A proline, set between a lysine and a phenylalanine in an exposed loop, marked the centre of this site on gamma-glutamylcyclotransferase from Pinibacter. The binder was a nanobody. Every structure here was computed, and every outcome was inferred from those structures without any measurement.

Target sequence: MSTCLFVYGTLRKPFPAHSMIEEYFSFVCNAQIRGVLYDEGNFPAAVPTDAQLFIQGELYKLKNDDLFVDAFAKLDKYEETQSELFVRETTTVFADNNSIKAWIYWYGKSVENLDVIESGDVVEYYNNQKNKVK

Starting nanobody: QVQLVESGGGLVQPGGSLRLSCAASGFTFSDHGMSWVRQAPGEGFEWVSSIYKSGDKYDGDSAKGRFTTSRDDAKNTLYLQMSNLQPEDTGVYYCATLKEDAMGGLISSWGQGTQVTVSS

Folding the sequences together gives this model.
Amino acid sequence: MSTCLFVYGTLRKPFPAHSMIEEYFSFVCNAQIRGVLYDEGNFPAAVPTDAQLFIQGELYKLKNDDLFVDAFAKLDKYEETQSELFVRETTTVFADNNSIKAWIYWYGKSVENLDVIESGDVVEYYNNQKNKVK
Amino acid sequence: QVQLVESGGGLVQPGGSLRLSCAASGFTFSDHGMSWVRQAPGEGFEWVSSIYKSGDKYDGDSAKGRFTTSRDDAKNTLYLQMSNLQPEDTGVYYCATLKEDAMGGLISSWGQGTQVTVSS
Repeated sequence: MSTCLFVYGTLRKPFPAHSMIEEYFSFVCNAQIRGVLYDEGNFPAAVPTDAQLFIQGELYKLKNDDLFVDAFAKLDKYEETQSELFVRETTTVFADNNSIKAWIYWYGKSVENLDVIESGDVVEYYNNQKNKVK
Repeated sequence: QVQLVESGGGLVQPGGSLRLSCAASGFTFSDHGMSWVRQAPGEGFEWVSSIYKSGDKYDGDSAKGRFTTSRDDAKNTLYLQMSNLQPEDTGVYYCATLKEDAMGGLISSWGQGTQVTVSS
């Protein structure tokens, strides 16, 4: 049972919801997964892919294994897994020359009419909305 | 009702300093991550910085080395200390958060913003 979590969306810095994971998880490193990222409007939505397409994110590890049940119960509620808005699974996370299995929340609904976030990076995406002066 | 009220903006010369404040009410401030977001004239939004309930921080590329975000949970107040301001820092600065019962999302609550103008 993995004790790691990969975040790519609203649980990621700089977004305010990141506070939700702080009491449970410690930052490990920046990392990536194989997947495609879409703009649902209110939040980014990731789906898995067999293509060579990557999503940028952050890898976290439980501060204590005893926190597993409480942490993931809270996150499952936040991600609305009971309605299958998001589905929690493990996936392979890549960091430099290493890989590890970590939990992720995949979008559980259709992406047919959603815009692709081509960079695979929500932080770049939301800060790059016609911002010509950096 | 969540209320966020920014203050402390104004006109300052290049190289100057300002301290922005955000007074928060209507929610448990100490349980929430807080962000400063800005919008320059004719531009989109940019995350300037965030501070989380642990005190851990995120500094955007534009803020690194010049701006310091802090929070005073006893006063329900978020601060942004800005130094060495340049004309490209001109814009409206917003205090923002995701309220506790919002189901996933980037931000659910914003203040009215405070204007910062850096000009000779």

Residues are numbered sequentially along each chain, with no antibody numbering scheme. The target's Lys13, Pro14 and Phe15 led into a helix beginning at Pro16. The nanobody met this stretch mainly with its second binding loop, CDR2, helped by CDR1, CDR3 and framework Trp47. Each step mutated the best design so far and was compared with it.

## Step 1: Y52R and D56E

Basically, these CDR2 mutations pushed predicted binding far downward. The binder's Tyr52 had lain against the target's Lys13, Pro16, His18, Ser19 and Glu22, hydrogen-bonding to the backbone of Pro14 and Phe15. Its neighbour Asp56 had formed a salt bridge with target Lys13. No reliable complex emerged, perhaps because flexible arginine could not replace the ring, although the longer acid may also have mattered.

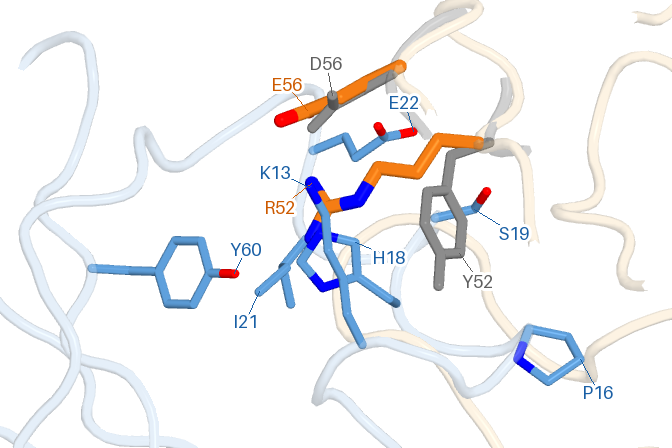
Y52R and D56E laid onto the earlier pose near Lys13, His18 and Glu22, with old side chains gray, new ones orange and target residues blue. Throughout, dashed lines are the polar contacts of just the one model drawn; the discussion ignores those that don't recur across predictions.

## Step 2: Y52S and D56Y

Predicted binding after Y52S and D56Y was much weaker. Serine kept a hydroxyl but was probably too short to reach the target backbone as the binder's Tyr52 had. Tyrosine at 56 removed the charge that paired with target Lys13. Either loss could explain the uncertain placement of the nanobody.

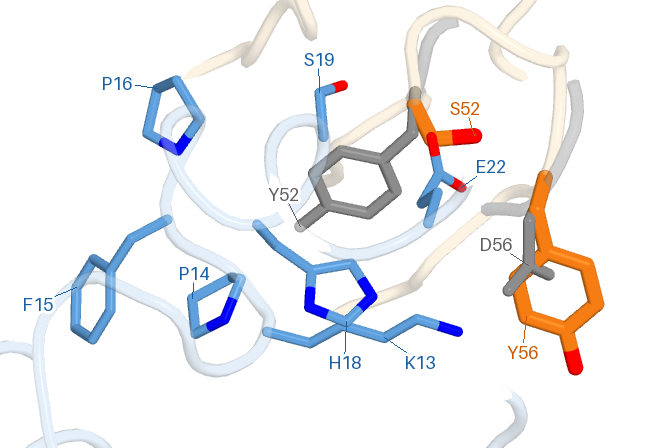
Y52S and D56Y laid onto the earlier pose near the target's Lys13, Pro14 and Phe15.

## Step 3: Y58W and G104A

Computed for Y58W and G104A: much tighter binding to the target. In CDR2, Trp58 covered the target's Lys13 and Pro14 as tyrosine had, but with a broader ring. In CDR3, Gly104 had only grazed target Tyr78, whereas alanine's methyl group rested against it. The binder's Leu106 also gained contact with target Thr10. Added nonpolar contact plausibly helped, though neither mutation could be credited alone. Both were carried forward.

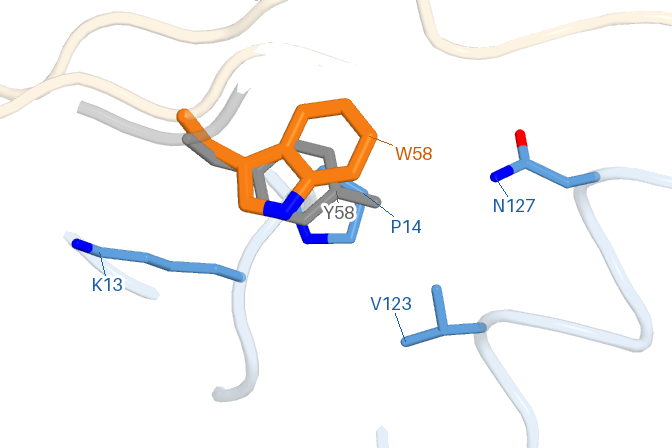
Y58W beside the target's Lys13, Pro14, Val123 and Asn127.

## Step 4: Y52F and T97N

The predicted call on Y52F and T97N: far worse. Phenylalanine preserved the ring of the binder's Tyr52 but lacked its hydroxyl for bonding to the target backbone. Thr97 in CDR3 had merely brushed target Pro16. The lost hydroxyl was a tempting explanation for the lack of a dependable pose, but asparagine might have disturbed CDR3 too.

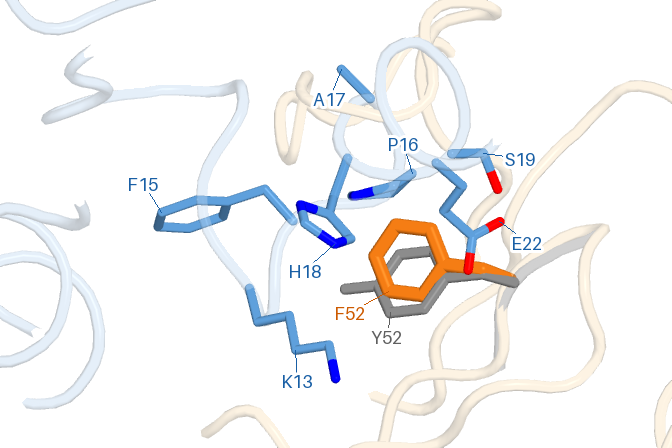
Y52F laid onto the earlier pose among the target's Phe15, Pro16 and His18.

## Step 5: K53W and T97Y

Basically, K53W and T97Y drove expected binding steeply downward. The binder's Lys53 had made a backbone hydrogen bond to target Ser19 and a salt bridge with Glu23, despite the like charge of nearby target Lys74. Tryptophan gave up that charge, while tyrosine added bulk where Thr97 had scarcely met the target. The resulting model was too uncertain to show new contacts.

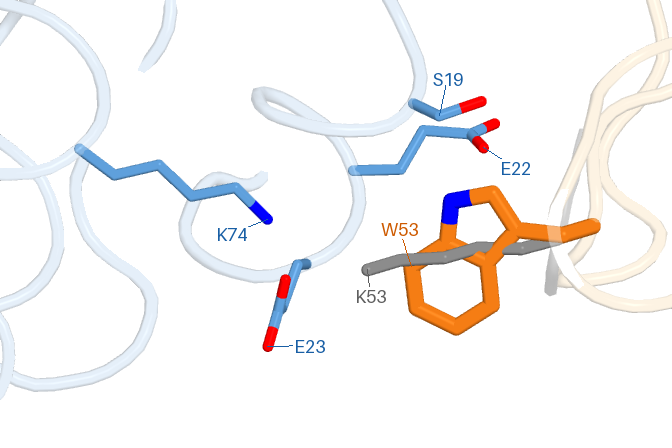
K53W near the target's Ser19, Glu22, Glu23 and Lys74.

## Step 6: S54R and G105E

Modelled binding after S54R and G105E was far weaker, with no trustworthy pose. The binder's Ser54 had held target Glu22 through both backbone and side chain, and Gly105 had made a backbone hydrogen bond to target Tyr78. Arginine could in principle pair with glutamate, but these close contacts may have left little room for long side chains.

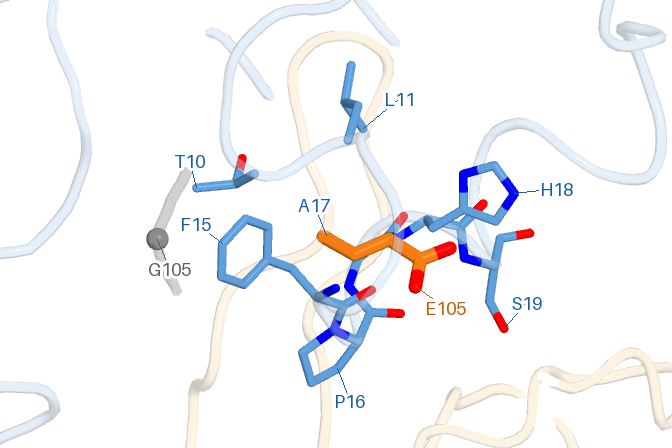
G105E laid onto the earlier pose near the target's Thr10, Phe15 and Pro16.

## Step 7: L98F and L106F

Computed for these CDR3 mutations: much weaker binding. The binder's Leu98 had rested on target Tyr78. Leu106 had nestled against the target's Thr10, Phe15 and Tyr126, with a hydrogen bond joining its backbone to that of Asn42. Both positions stayed hydrophobic, yet no convincing complex formed, suggesting that shape mattered at one or both.

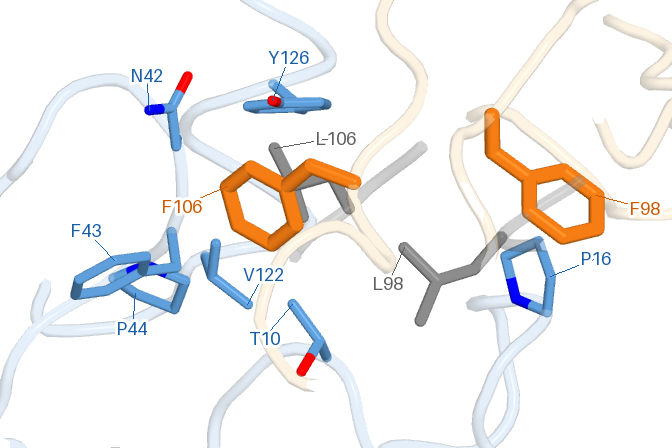
L98F and L106F near the target's Thr10, Pro16, Phe43 and Tyr126.

## Step 8: G33S and S35V

For G33S and S35V in CDR1, the computed call was far worse. The backbone of the binder's Gly33 had hydrogen-bonded to target Ser19, and Ser35 had bonded to the backbone of target Pro14. Valine lacked the necessary hydroxyl, and a side chain at 33 may have crowded the helix. The nanobody could no longer be placed reliably.

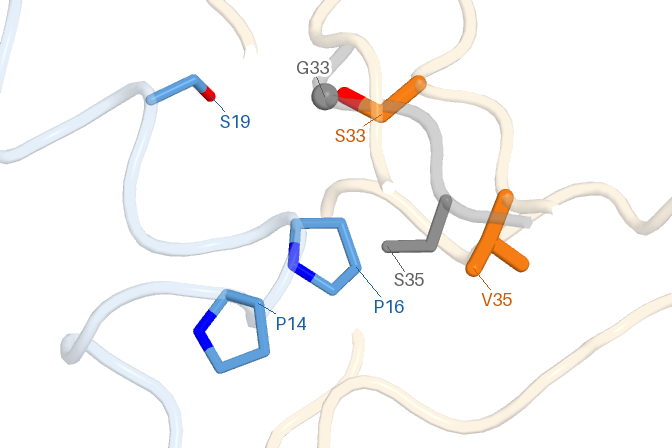
G33S and S35V beside the target's Pro14, Pro16 and Ser19.

## Step 9: G33L and L98V

Basically, G33L and L98V sent predicted binding sharply downward and left the pose unresolved. Leucine added bulk where the binder's Gly33 had approached target Ser19, again hinting at limited space. Valine shortened the side chain that had reached target Tyr78, which may have contributed.

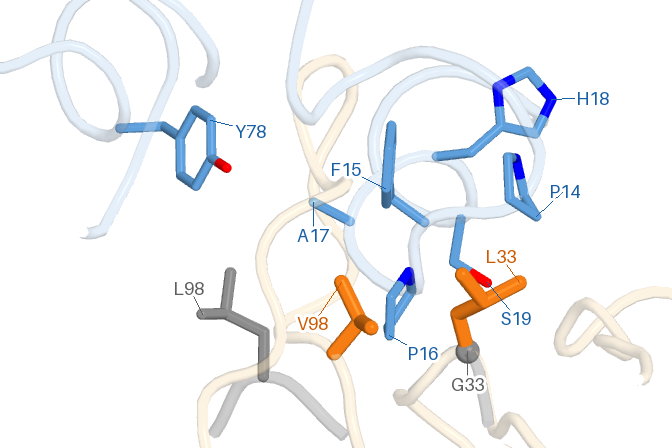
G33L and L98V laid onto the earlier pose near the target's Pro16, Ser19 and Tyr78.

## Step 10: D101Q and A104P

Predicted binding after D101Q and A104P was stronger. The binder's Asp101 had made no lasting contact, and glutamine only skimmed the target's Met20 and Tyr78. Where Ala104 had leaned on Tyr78, proline lay against the target's Phe43, Tyr78, Glu79, Glu80, Leu85 and Phe86.

The binder's Leu106 added packing against target Asn42, Phe43 and Pro44, while its Leu98 and Met103 lost their packing on target Tyr78 and Glu80, respectively. Proline's ring probably suited this aromatic patch and stiffened CDR3, though removing a negative charge could also have helped. Both mutations were kept.

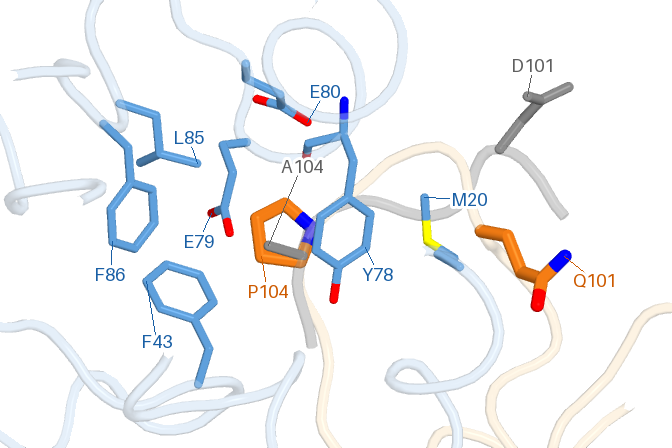
D101Q and A104P beside the target's Met20, Phe43, Tyr78 and Phe86.

## Step 11: S54F and I107T

Computed for S54F and I107T: far weaker binding, with no credible complex. Phenylalanine removed the hydroxyl that the binder's Ser54 had offered target Glu22. In CDR3, Ile107 had packed against the target's Pro16 and Val133, nonpolar partners that probably suited the smaller, polar threonine less well.

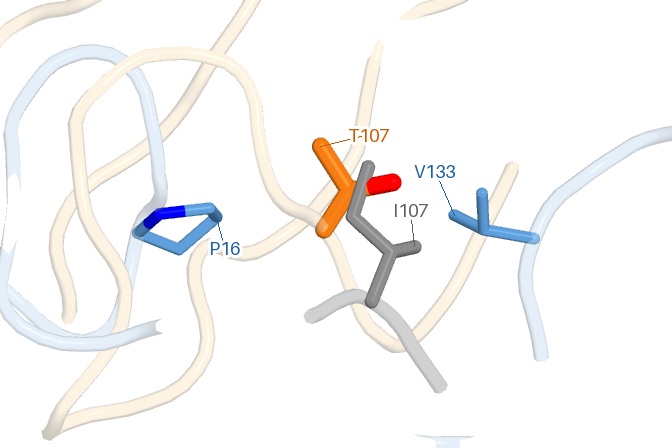
I107T laid onto the earlier pose near the target's Pro16 and Val133.

## Step 12: S50P and K57R

The modelled call on S50P and K57R: much worse. The binder's Ser50 had sat against target Pro14 and hydrogen-bonded to its backbone, whereas Lys57 by then only brushed target Lys13. Arginine preserved the charge, so proline, which cannot donate a hydrogen bond, seemed the likelier reason that no dependable pose was found.

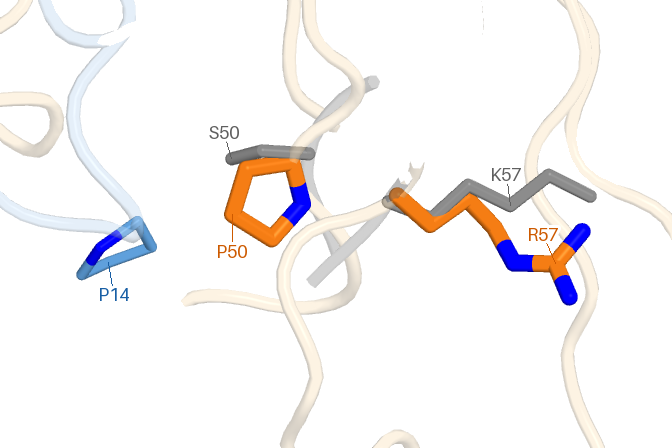
S50P and K57R laid onto the earlier pose near the target's Pro14.

## Step 13: S50G and D56E

Basically, S50G and D56E pulled computed binding far downward, leaving the complex uncertain. Glycine removed the binder's side chain from target Pro14. Glutamate kept the charge of Asp56, but its extra length may have misaligned the salt bridge to target Lys13 or increased repulsion from target Glu22. As in step 1, its own effect could not be separated.

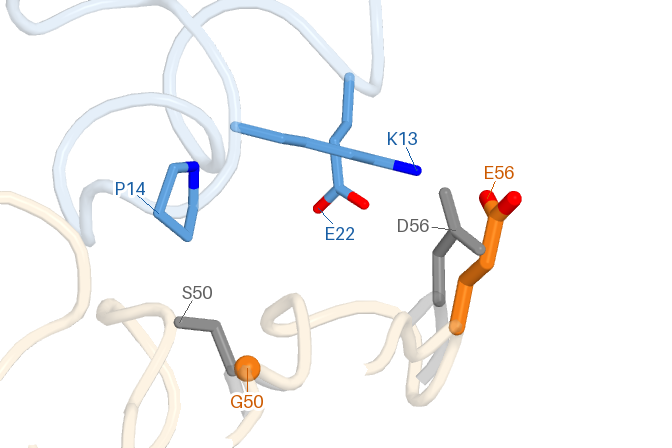
S50G and D56E laid onto the earlier pose near the target's Lys13, Pro14 and Glu22.

## Step 14: G33L and L106V

Expected binding after G33L and L106V was much weaker, and the nanobody had no assured position. Its Leu106 had filled a pocket formed by the target's Thr10, Phe15, Asn42, Phe43, Pro44, Tyr126 and Val133. Valine may have fitted poorly, as phenylalanine may have earlier, but leucine at 33, beside target Ser19, was equally suspect.

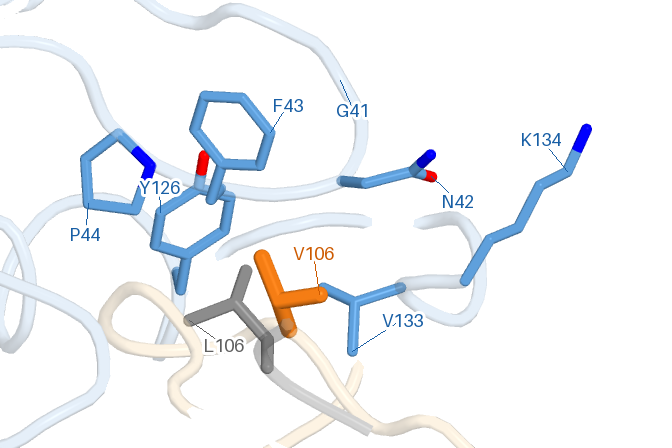
L106V laid onto the earlier pose among the target's Asn42, Phe43, Pro44 and Tyr126.

## Step 15: Y52G and L98F

Computed for Y52G and L98F: a large loss of binding. Glycine stripped the binder's Tyr52 of both ring and hydroxyl, while phenylalanine enlarged Leu98, now only lightly touching the target's Pro16, Ala17 and Tyr78. Like every variant lacking Tyr52, this one gave no reliable pose, consistent with a need for both packing and hydrogen bonding there.

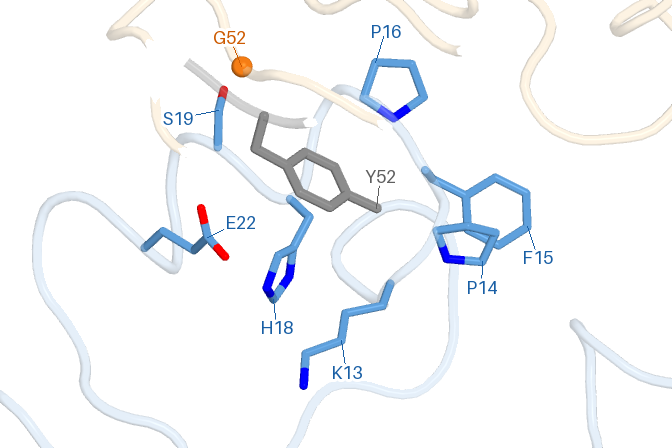
Y52G beside the target's Lys13, Pro14, His18 and Glu22.

## Step 16: S50K and S54L

For S50K and S54L, the predicted call was far worse. The binder lost the hydroxyls that had bonded to the target's Pro14 backbone and Glu22, and gained larger side chains in their place. The model was again unreliable, fitting the idea that these positions suited a small hydrogen-bond donor.

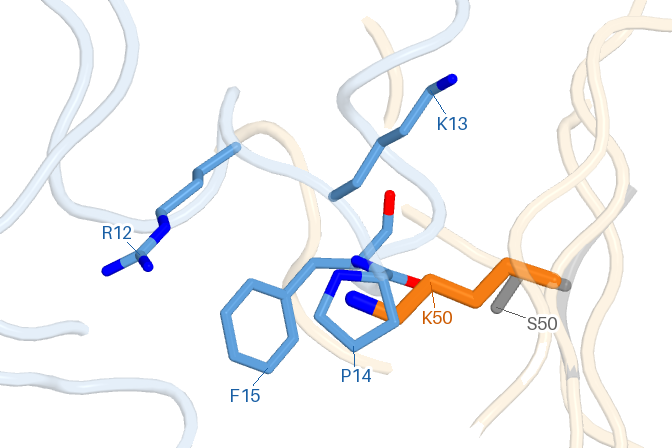
S50K laid onto the earlier pose near the target's Arg12, Lys13, Pro14 and Phe15.

## Step 17: L98I and I107L

Basically, L98I and I107L pushed modelled binding a long way downward. The binder's Leu98 had been marginal at the interface, and Ile107 had rested on the target's Pro16 and Val133. Only the branching changed, yet no convincing pose remained. The contacts did not explain so large an effect.

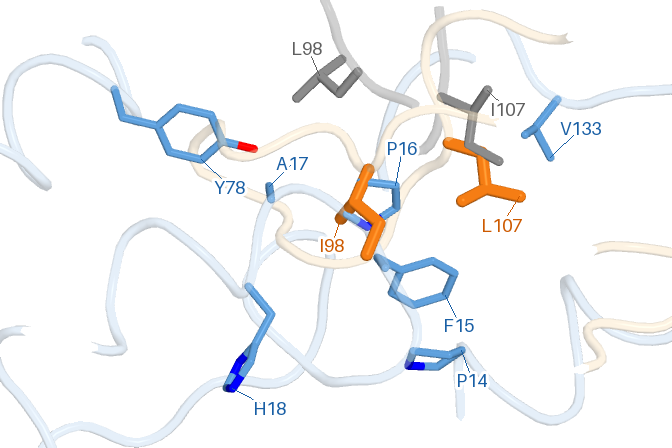
L98I and I107L laid onto the earlier pose near the target's Pro16, Tyr78 and Val133.

## What the predictions favored

The best design came from step 10 and carried Y58W, D101Q and G104P, the last by way of alanine. It was predicted to bind far better than the start, with a confidently modelled interface.

Final nanobody: QVQLVESGGGLVQPGGSLRLSCAASGFTFSDHGMSWVRQAPGEGFEWVSSIYKSGDKWDGDSAKGRFTTSRDDAKNTLYLQMSNLQPEDTGVYYCATLKEQAMPGLISSWGQGTQVTVSS

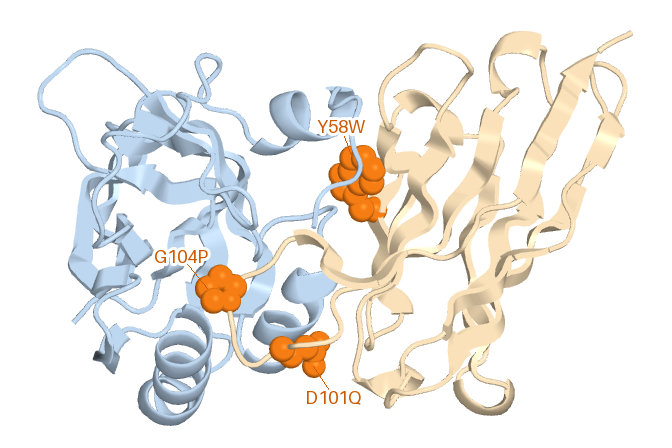
The final complex, with the target pale blue, the binder pale orange and side chains that differ from the start as orange spheres.

Around the target's Pro14 loop, the predictions favored aromatic cover and closely placed hydroxyls. The binder's Tyr52 supplied both, Trp47 and Trp58 added rings, and Ser35 and Ser50 bonded to the target backbone. Binder Asp56 paired with target Lys13, while Gly33, Lys53 and Ser54 held the target's helix at Ser19 and Glu22.

In CDR3, they favored compact nonpolar shapes: Pro104 against target Tyr78 and Phe86, Gly105 bonding to Tyr78 through its backbone, Leu106 in the pocket by target Phe15 and Tyr126, and Ile107 on target Pro16 and Val133. Framework Phe45, Tyr94 and Trp110 extended the interface onto the target's tail.

Because mutations always came in pairs, lessons about single positions remained inferences. With that caution, the predictions argued against replacing the binder's Tyr52 or interface serines, enlarging Gly33 or Gly105, altering the charged residues at 53 and 56, or reshaping the side chains at 98, 106 and 107.